Minibinder design against a Pontibacterium PilZ domain-containing protein

Target sequence: MIEFQYEYESGRRAYRHDVVDSDGFRLTVAGHVCEAVNLSENGVAYRAVGPMGEDLKPAELEFSLDGVPISVCCNLQCVRVDAGIHCCTFTAMSERQHLMLSRFIMQCQKAYIRRERGVR

Starting binder, 76 residues: NFYYYYFKIVKKLQKLAEKKLSSGVSPKTLRTIRQILNQAEIWLEAGDEKEFKKIMKQLIKFLKKNGLEKFLKELQ

Computed backbone of the complex, before any changes:
Amino acid sequence: MIEFQYEYESGRRAYRHDVVDSDGFRLTVAGHVCEAVNLSENGVAYRAVGPMGEDLKPAELEFSLDGVPISVCCNLQCVRVDAGIHCCTFTAMSERQHLMLSRFIMQCQKAYIRRERGVR
Amino acid sequence: NFYYYYFKIVKKLQKLAEKKLSSGVSPKTLRTIRQILNQAEIWLEAGDEKEFKKIMKQLIKFLKKNGLEKFLKELQ
């Protein structure tokens, strides 16, 4: 099921994409490969043990756009932990990197919609 | 026709937002516009006319609030 959540102006939430294995998305946080749960242009939720830290954590996002591998290095600021899921925002990400990430998310969302229409 | 016409409009606005990064509009505001337009495209892909119209109304409101009505003129 696709979850499209959006708030303009006051909430400023990007739509979140539930990550699936076929997306080919890989998240590394502080040198450790982590399970990404959902992804937006503004942030990622991932599974991790432990409390919410206050420190920025270095991260690497790896994915493909039309068969071209992309790597984005950024920092994560965790804003909430819920049931072992760390909900974080991206910092230190260039506008070009934000754009590439947004294109990847659209690619994933379109693939999911096409799968729901025609493949079951 | 509905989906073809509106896909053309959304794609034009997406390109405009990408080109306007250096125009004095803040990167955060342009990212918000891109996120709204991307979701508009996703609703068109899903065939959900109701949600598409809703999000386009919200885009228009956001553009007016931020003094960016010129984006709307590019649709003419």
């Amino acid at each position: 099921m696709i979850e499209f959540q959006y708030e303009y102006e006051s909430g400023r939430r990007a739509y979140r994409h539930d990550v699936v294995d076929s997306d080919g998305f890989r998240l590394t946080v502080a040198g450790h490969v982590c399970e990404a749960v959902n992804l937006s242009e503004n942030g990622v939720a991932y599974r991790a043990v432990g409390p919410m830290g206050e420190d920025l954590k270095p991260a690497e996002l790896e994915f493909s756009l039309d068969g071209v591998p992309i790597s984005v290095c950024c920092n994560l600021q965790c804003v909430r932990v819920d049931a072992g899921i760390h909900c974080c925002t991206f910092t230190a990400m260039s506008e070009r990197q934000h754009l590439m990430l947004s294109r990847f998310i659209m690619q994933c969302q379109k693939a999911y919609i096409r799968r729901e229409r025609g493949v079951r | 026709n509905f989906y073809y016409y509106y896909f053309k409009i959304v794609k034009k606005l997406q390109k405009l937002a990408e080109k306007k990064l250096s125009s004095g509009v803040s990167p955060k505001t342009l990212r918000t516009i891109r996120q709204i337009l991307n979701q508009a495209e996703i609703w068109l892909e899903a065939g959900d006319e109701k949600e598409f119209k809703k999000i386009m109304k919200q885009l228009i409101k956001f553009l007016k609030k931020n003094g960016l009505e010129k984006f709307l003129k590019e649709l003419q």

The site on this PilZ domain-containing protein combines a helical stretch, from Glu95 to Arg117, with strand and loop residues including Phe4, Tyr8, Tyr15 and Glu41. The starting binder meets it mainly through helix 2, with some contact from helices 1 and 3. Both chains have a Glu41, and every replacement is in the binder. All structures and outcomes here are computational: a prediction, not an assay, decides how each design fares.

Design 1. R34P, I36M and N38G change helix 2 of the starting binder, which is the current lead. Arg34 forms a salt bridge with target Glu41 and touches Leu99, while Ile36 and Asn38 rest against target Tyr8 and Met106, respectively. Together the replacements greatly weaken predicted binding. No reliable binding mode emerges, perhaps because proline and glycine both destabilize helices.

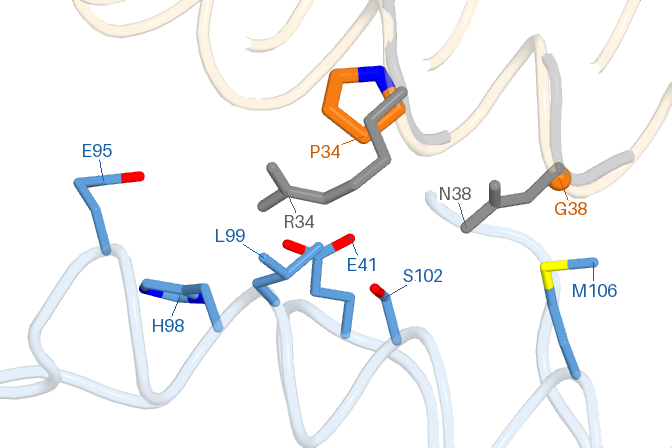
R34P and N38G overlaid on the earlier pose near target Glu41, Leu99 and Met106, with old side chains gray, new ones orange and target residues blue. Throughout, dashed lines are the polar contacts of just the one model drawn; the text follows the consensus of the predictions, so the two can differ.

Design 2. R31E, R34E and A46Q replace the arginines paired with target Glu95 and Glu41, plus an alanine whose backbone hydrogen-bonds to target Arg117. The computed binding outlook is strongly negative. The binder cannot be placed with confidence, plausibly because two attractive charge pairs become repulsive.

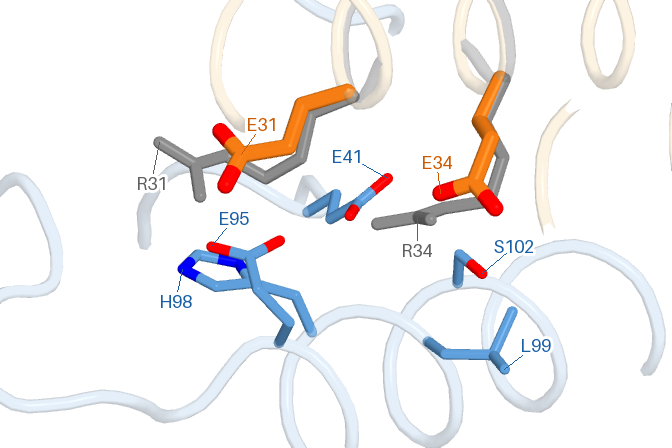
R31E and R34E overlaid on the earlier pose, with target Glu41 and Glu95.

Design 3. N38D alters the asparagine lying against target Met106. It seems from the prediction that this variant binds far less strongly than the current lead. Its position on the target is uncertain. Aspartate is about the size of asparagine, so the likely cost is burying a charge beside methionine.

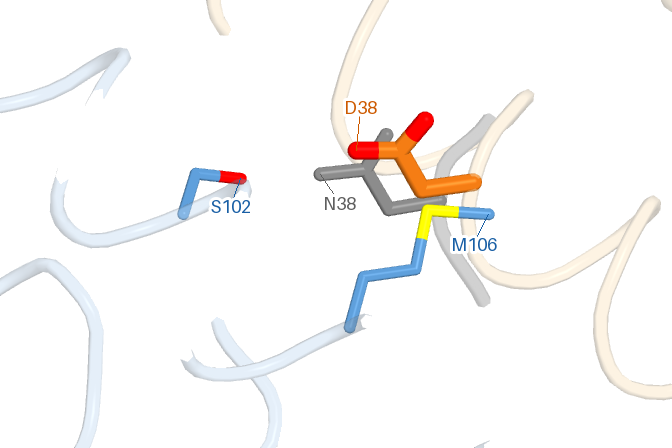
N38D beside target Ser102 and Met106.

Design 4. Q35F, Q39Y and K61D come together. Gln35 grazes target Ala14, Glu41 and Asn42, Gln39 lies against target Phe4 and Tyr15, and Lys61 has no lasting contact. Predicted binding deteriorates sharply, leaving no dependable complex. The new rings may crowd the interface, though no single replacement can be blamed.

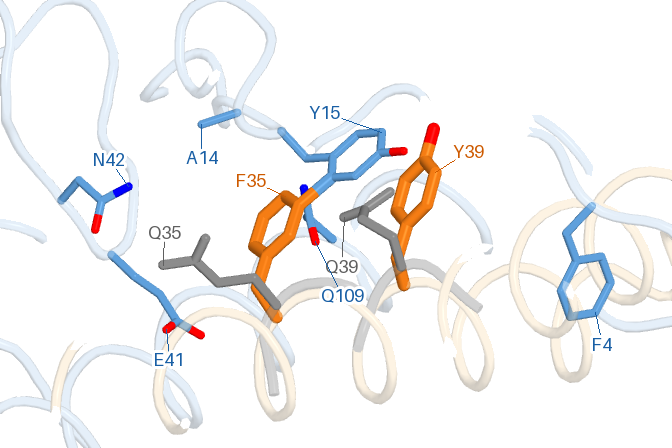
Q35F and Q39Y near target Phe4, Tyr15, Glu41 and Asn42.

Design 5. F52Y adds a hydroxyl to a helix 3 residue with no consistent target contact. The replacement strengthens predicted binding, and this design becomes the current lead. Tyr52 also stays off the target, and binder Glu18 loses touch with target Leu99, so the contacts do not explain the gain.

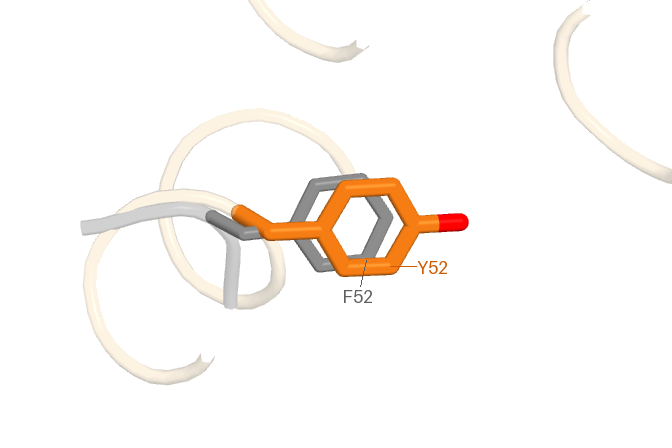
F52Y, with no target residue near enough to draw.

Design 6. R31I, L37A and E41L all fall in helix 2. Arg31 pairs with target Glu95 and touches His98, Leu37 has no regular partner, and binder Glu41 meets target Met106 and forms a salt bridge with Lys110. The modelled binding outlook is very poor. The binder repositions, with Ile31 against target Glu41 and Leu41 still on Met106. New contacts, including a salt bridge from binder Asp48 to target Arg117, apparently cannot make up for the lost charge pairs.

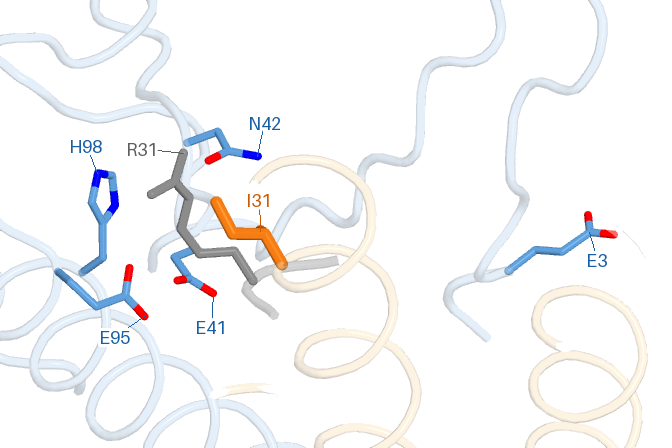
R31I with target Glu41, Glu95 and His98.

Design 7. P27E replaces a helix 2 proline that rests on target Glu95. This variant is expected to bind less strongly than the current lead. Glu27 still touches Glu95, and repulsion between the two carboxylates probably accounts for the loss.

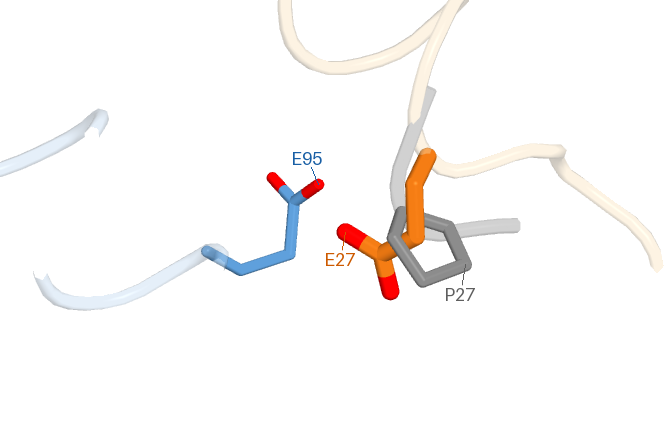
P27E beside target Glu95.

Design 8. E18F, R31E and R34K replace the salt-bridge partners of target Arg103, Glu95 and Glu41, respectively. Arg34 also touches target Leu99 and hydrogen-bonds to Ser102. Computed binding falls steeply, with no trustworthy placement. The charge reversal facing Glu95 is a plausible cause, but lysine may also be an incomplete substitute for arginine.

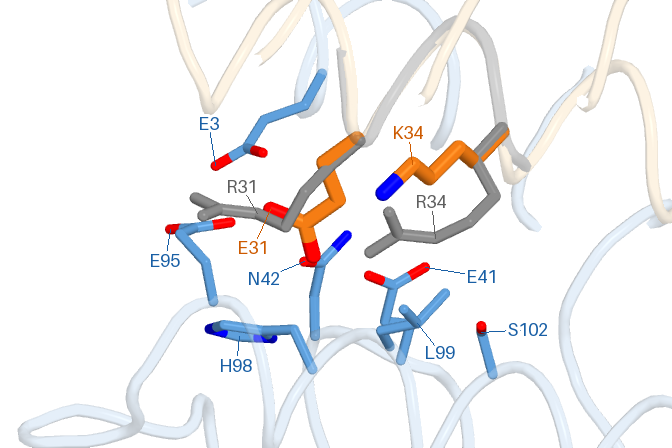
R31E and R34K overlaid on the earlier pose, with target Glu41, Glu95 and Ser102.

Design 9. W43R replaces a helix 2 tryptophan that makes no sustained contact with the target. The replacement strengthens modelled binding and is carried forward with F52Y. Arg43 lies against target Phe4, while binder Glu18 loses its salt bridge to target Arg103. The long, flexible arginine probably helps by reaching a loop that tryptophan does not engage.

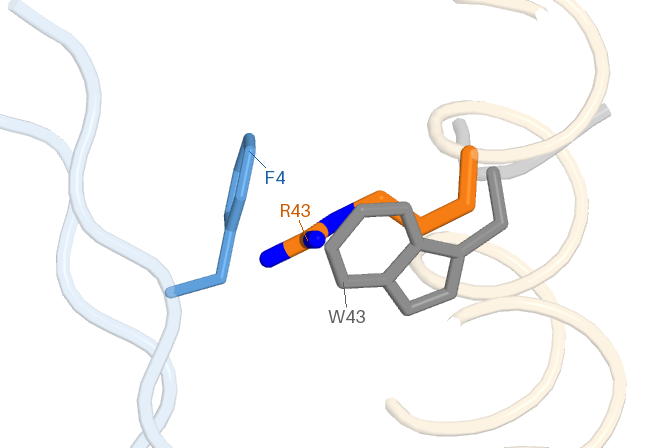
W43R beside target Phe4.

Design 10. R34H changes only the arginine that contacts target Glu41, Leu99 and Ser102. The predicted binding outlook is strongly negative, and no convincing complex forms. Histidine is shorter and mostly uncharged, so it probably cannot supply both the salt bridge and the hydrogen bond. This fits the losses in all the earlier designs that replace Arg34.

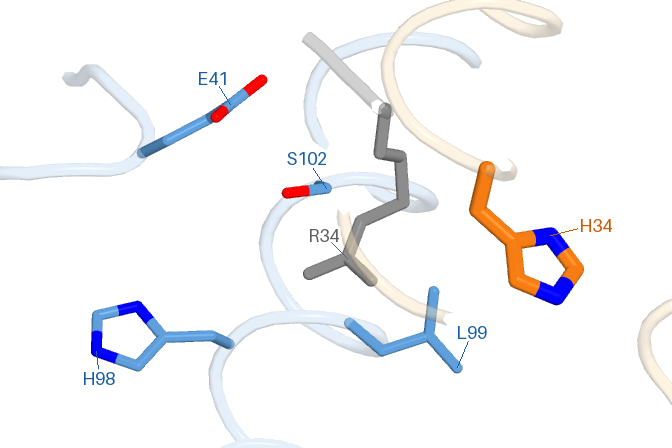
R34H with target Glu41, Leu99 and Ser102.

Design 11. Q35S, Q39V and K65E are combined. Gln35 touches target Glu41, Gln39 meets target Phe4 and Tyr15 and hydrogen-bonds to Gln109, and Lys65 has no stable partner. In the prediction, this variant binds less strongly than the current lead. Ser35 only brushes Tyr15, and Val39 keeps the aromatic contacts without the hydrogen bond. That missing bond may contribute, as may valine's low helix propensity.

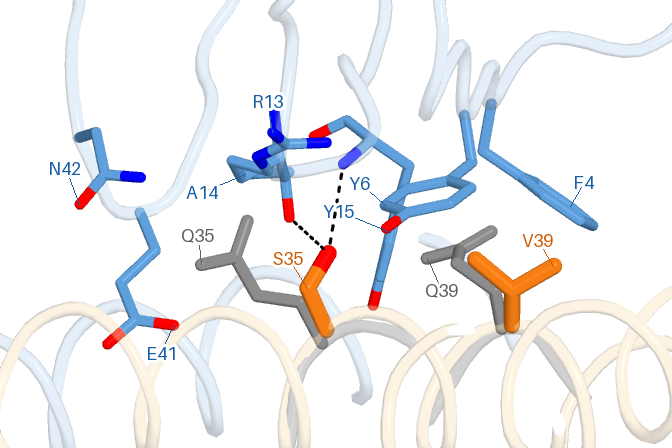
Q39V and Q35S near target Phe4, Tyr15 and Glu41.

Design 12. E41Q neutralizes binder Glu41, which lies on target Met106 and pairs with Lys110. Predicted binding deteriorates greatly. Gln41 keeps the Met106 contact but loses the salt bridge, and the binder settles differently. Since the side chain's size hardly changes, its charge appears to matter, even though binder Glu45 now pairs with Lys110.

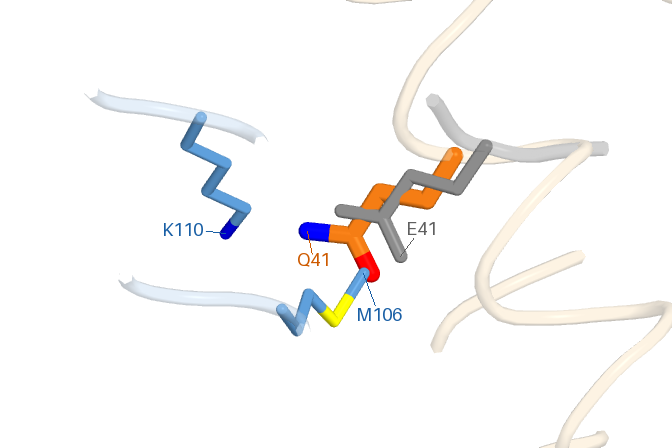
E41Q with target Met106 and Lys110.

Design 13. Q39N, I42V and R43W change residues that all touch target Phe4. Gln39 also reaches target Tyr15 and Gln109, and Ile42 nestles among target Met106, Gln109, Lys110 and Ile113. The combination weakens computed binding. Asn39 retains only Tyr15, Val42 only Gln109, and the restored Trp43 has no lasting contact. Looser packing is a likely reason, though the individual effects cannot be separated.

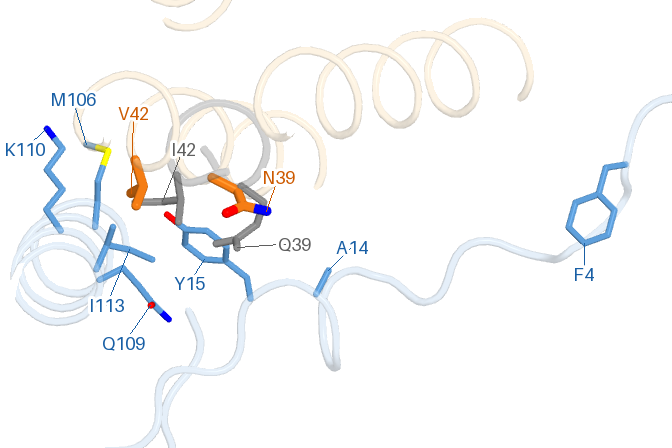
I42V and Q39N with target Phe4, Tyr15, Met106, Gln109 and Ile113.

Design 14. E45D shortens a glutamate that touches target Lys110 and Ile113, pairs with Arg114 and makes a backbone hydrogen bond to Arg117. The computed binding outlook is neutral, and the current lead stays. The binder moves and some packing on Ile113 is lost, but Asp45 still reaches Lys110 and Arg114. Keeping the negative charge may be enough here.

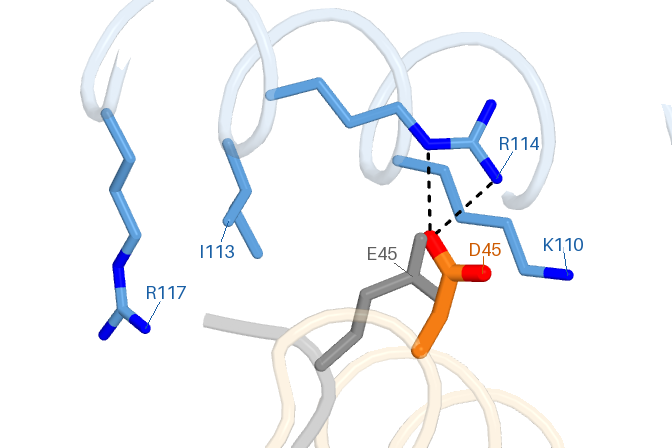
E45D with target Lys110, Ile113, Arg114 and Arg117.

Design 15. T32N, I55V and Q58H span helices 2 and 3. Thr32 skims target Tyr6 and Tyr8, Ile55 grazes target Tyr15, and Gln58 hydrogen-bonds to that same tyrosine. This variant is predicted to bind more strongly than the current lead and takes its place. His58 lies against target Tyr6 and Tyr15 and hydrogen-bonds to both, Val55 settles on Tyr15, and Asn32 brushes target Asn42. Closer engagement of the tyrosines is a plausible reason, but the gain belongs to the three replacements as a set.

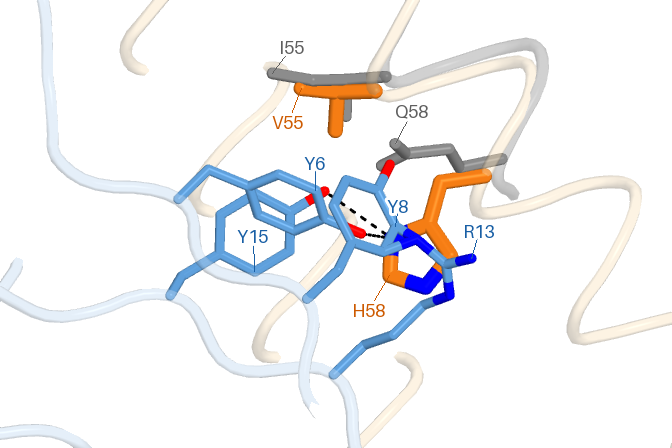
Q58H and I55V with target Tyr6, Tyr8 and Tyr15.

Design 16. K65E on its own reverses the charge of a helix 3 residue with no persistent target contact. Modelled binding remains comparable, and the replacement is not kept. Glu65 finds no partner either, which probably explains the tolerance.

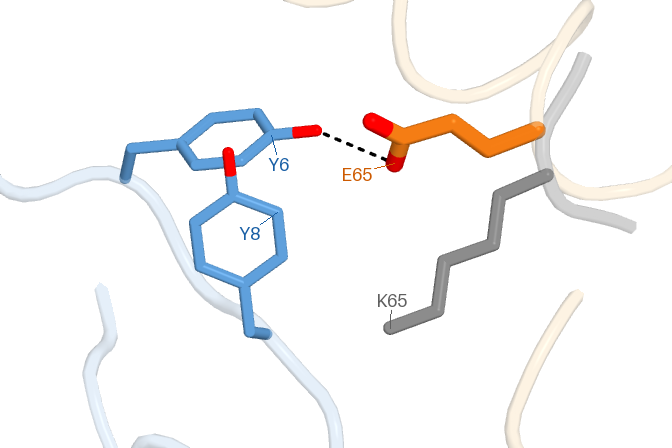
K65E with target Tyr6 and Tyr8.

Design 17. D48K replaces a loop aspartate that touches target Met1. The replacement leaves predicted binding about as it is, and the current lead keeps Asp48. Lys48 only skims target Phe4, suggesting that neither the Met1 contact nor the charge here counts for much.

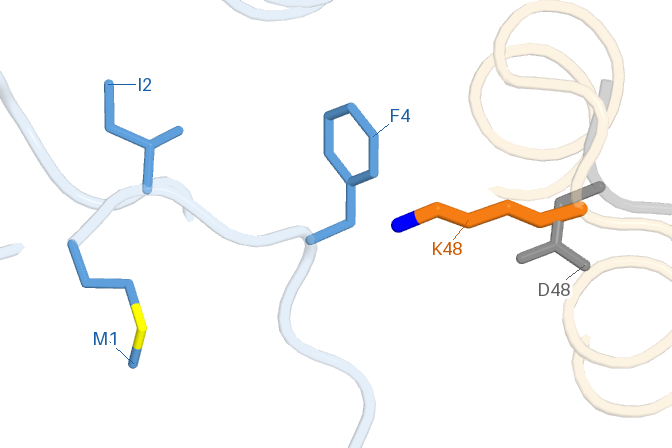
D48K near target Met1, Ile2 and Phe4.

Design 18. Q35S, E51Q and K65E come together. Gln35 lightly touches target Tyr15, Ser40, Glu41 and Asn42, and the other two have no regular contact. The predicted binding outlook is neutral, so none is carried forward. Ser35 stays marginal, and binder Asn32 gains a hydrogen bond to target Asn42. This points to Q39V as the likely liability in design 11, although the lead has changed since.

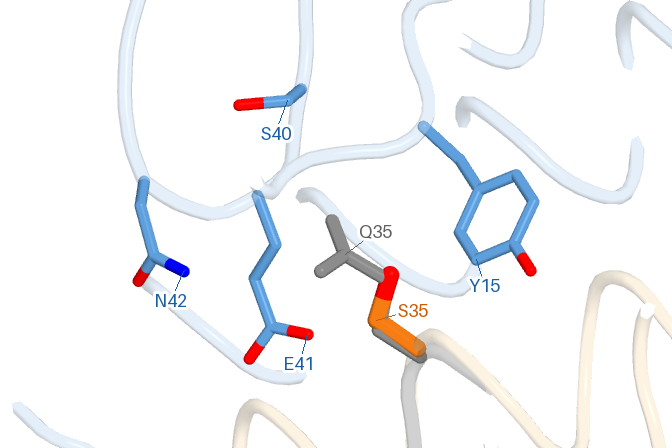
Q35S with target Tyr15, Ser40, Glu41 and Asn42.

Design 19. N38W, Q39T and A46E alter helix 2, where Asn38 meets target Met106, Gln39 meets target Tyr15 and Gln109, and Ala46 meets target Ile113 and Arg117. This variant is expected to bind far less strongly than the current lead, and it cannot be placed reliably. Tryptophan may be too bulky beside Met106, but the other replacements could contribute too.

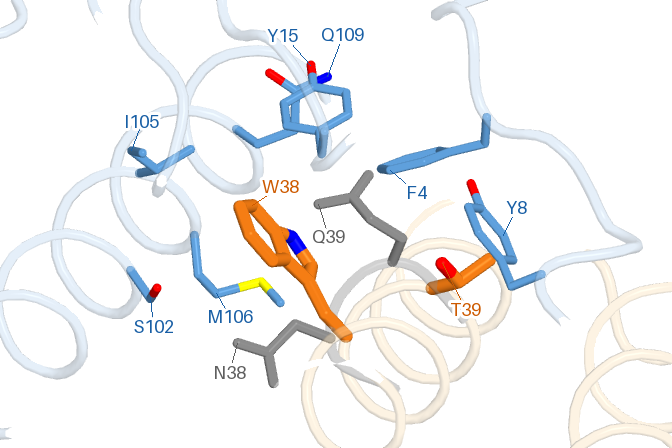
N38W and Q39T near target Tyr15, Met106 and Gln109.

The best design overall is design 15, which carries T32N, W43R, F52Y, I55V and Q58H. Its predicted binding is far better than that of the starting binder, and its interface is modelled with confidence.

Final sequence: NFYYYYFKIVKKLQKLAEKKLSSGVSPKTLRNIRQILNQAEIRLEAGDEKEYKKVMKHLIKFLKKNGLEKFLKELQ

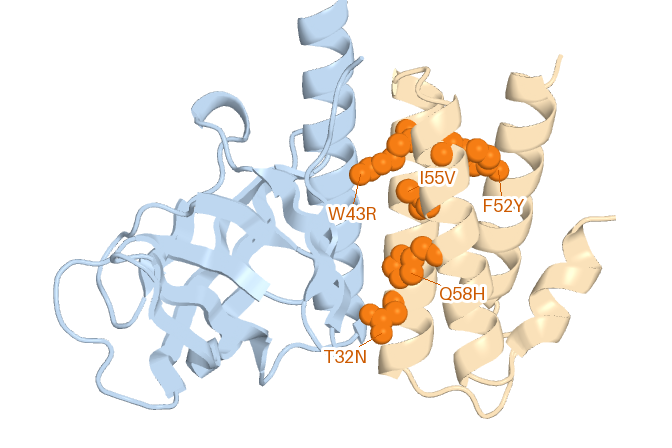
The final complex, with the target pale blue, the binder pale orange and side chains that differ from the start as orange spheres.

The predictions favor a binder whose helix 2 matches the target's charges. On the acidic side, binder Arg31 pairs with target Glu95 and Arg34 with target Glu41, while the uncharged Pro27 rests on Glu95. On the basic side, binder Glu41 pairs with target Lys110, and position 45 accepts glutamate or aspartate. Single replacements support the need for Arg34 and Glu41, whereas the case for Arg31 rests on combined ones.

Between these charge pairs, the predictions favor a small, neutral Asn38 against target Met106 and, less certainly, Gln39 reaching target Gln109 and a hydrophobic Ile42 filling the space among target Phe4, Met106 and Ile113. Binder Arg43 extends the interface to Phe4, hydrogen-bonding to its backbone in the final model. On helix 3, Val55 and His58, favored as a set with Asn32, engage the target's tyrosines, and Tyr52 helps for reasons the contacts do not show. Binder positions 35, 48, 51 and 65 tolerate at least some polar replacements. The changes to avoid, by these predictions, are acids at binder positions 27 and 38, loss of the salt bridges at 34 and 41, and probably helix breakers, bulky rings or shortened contact residues in the middle of helix 2.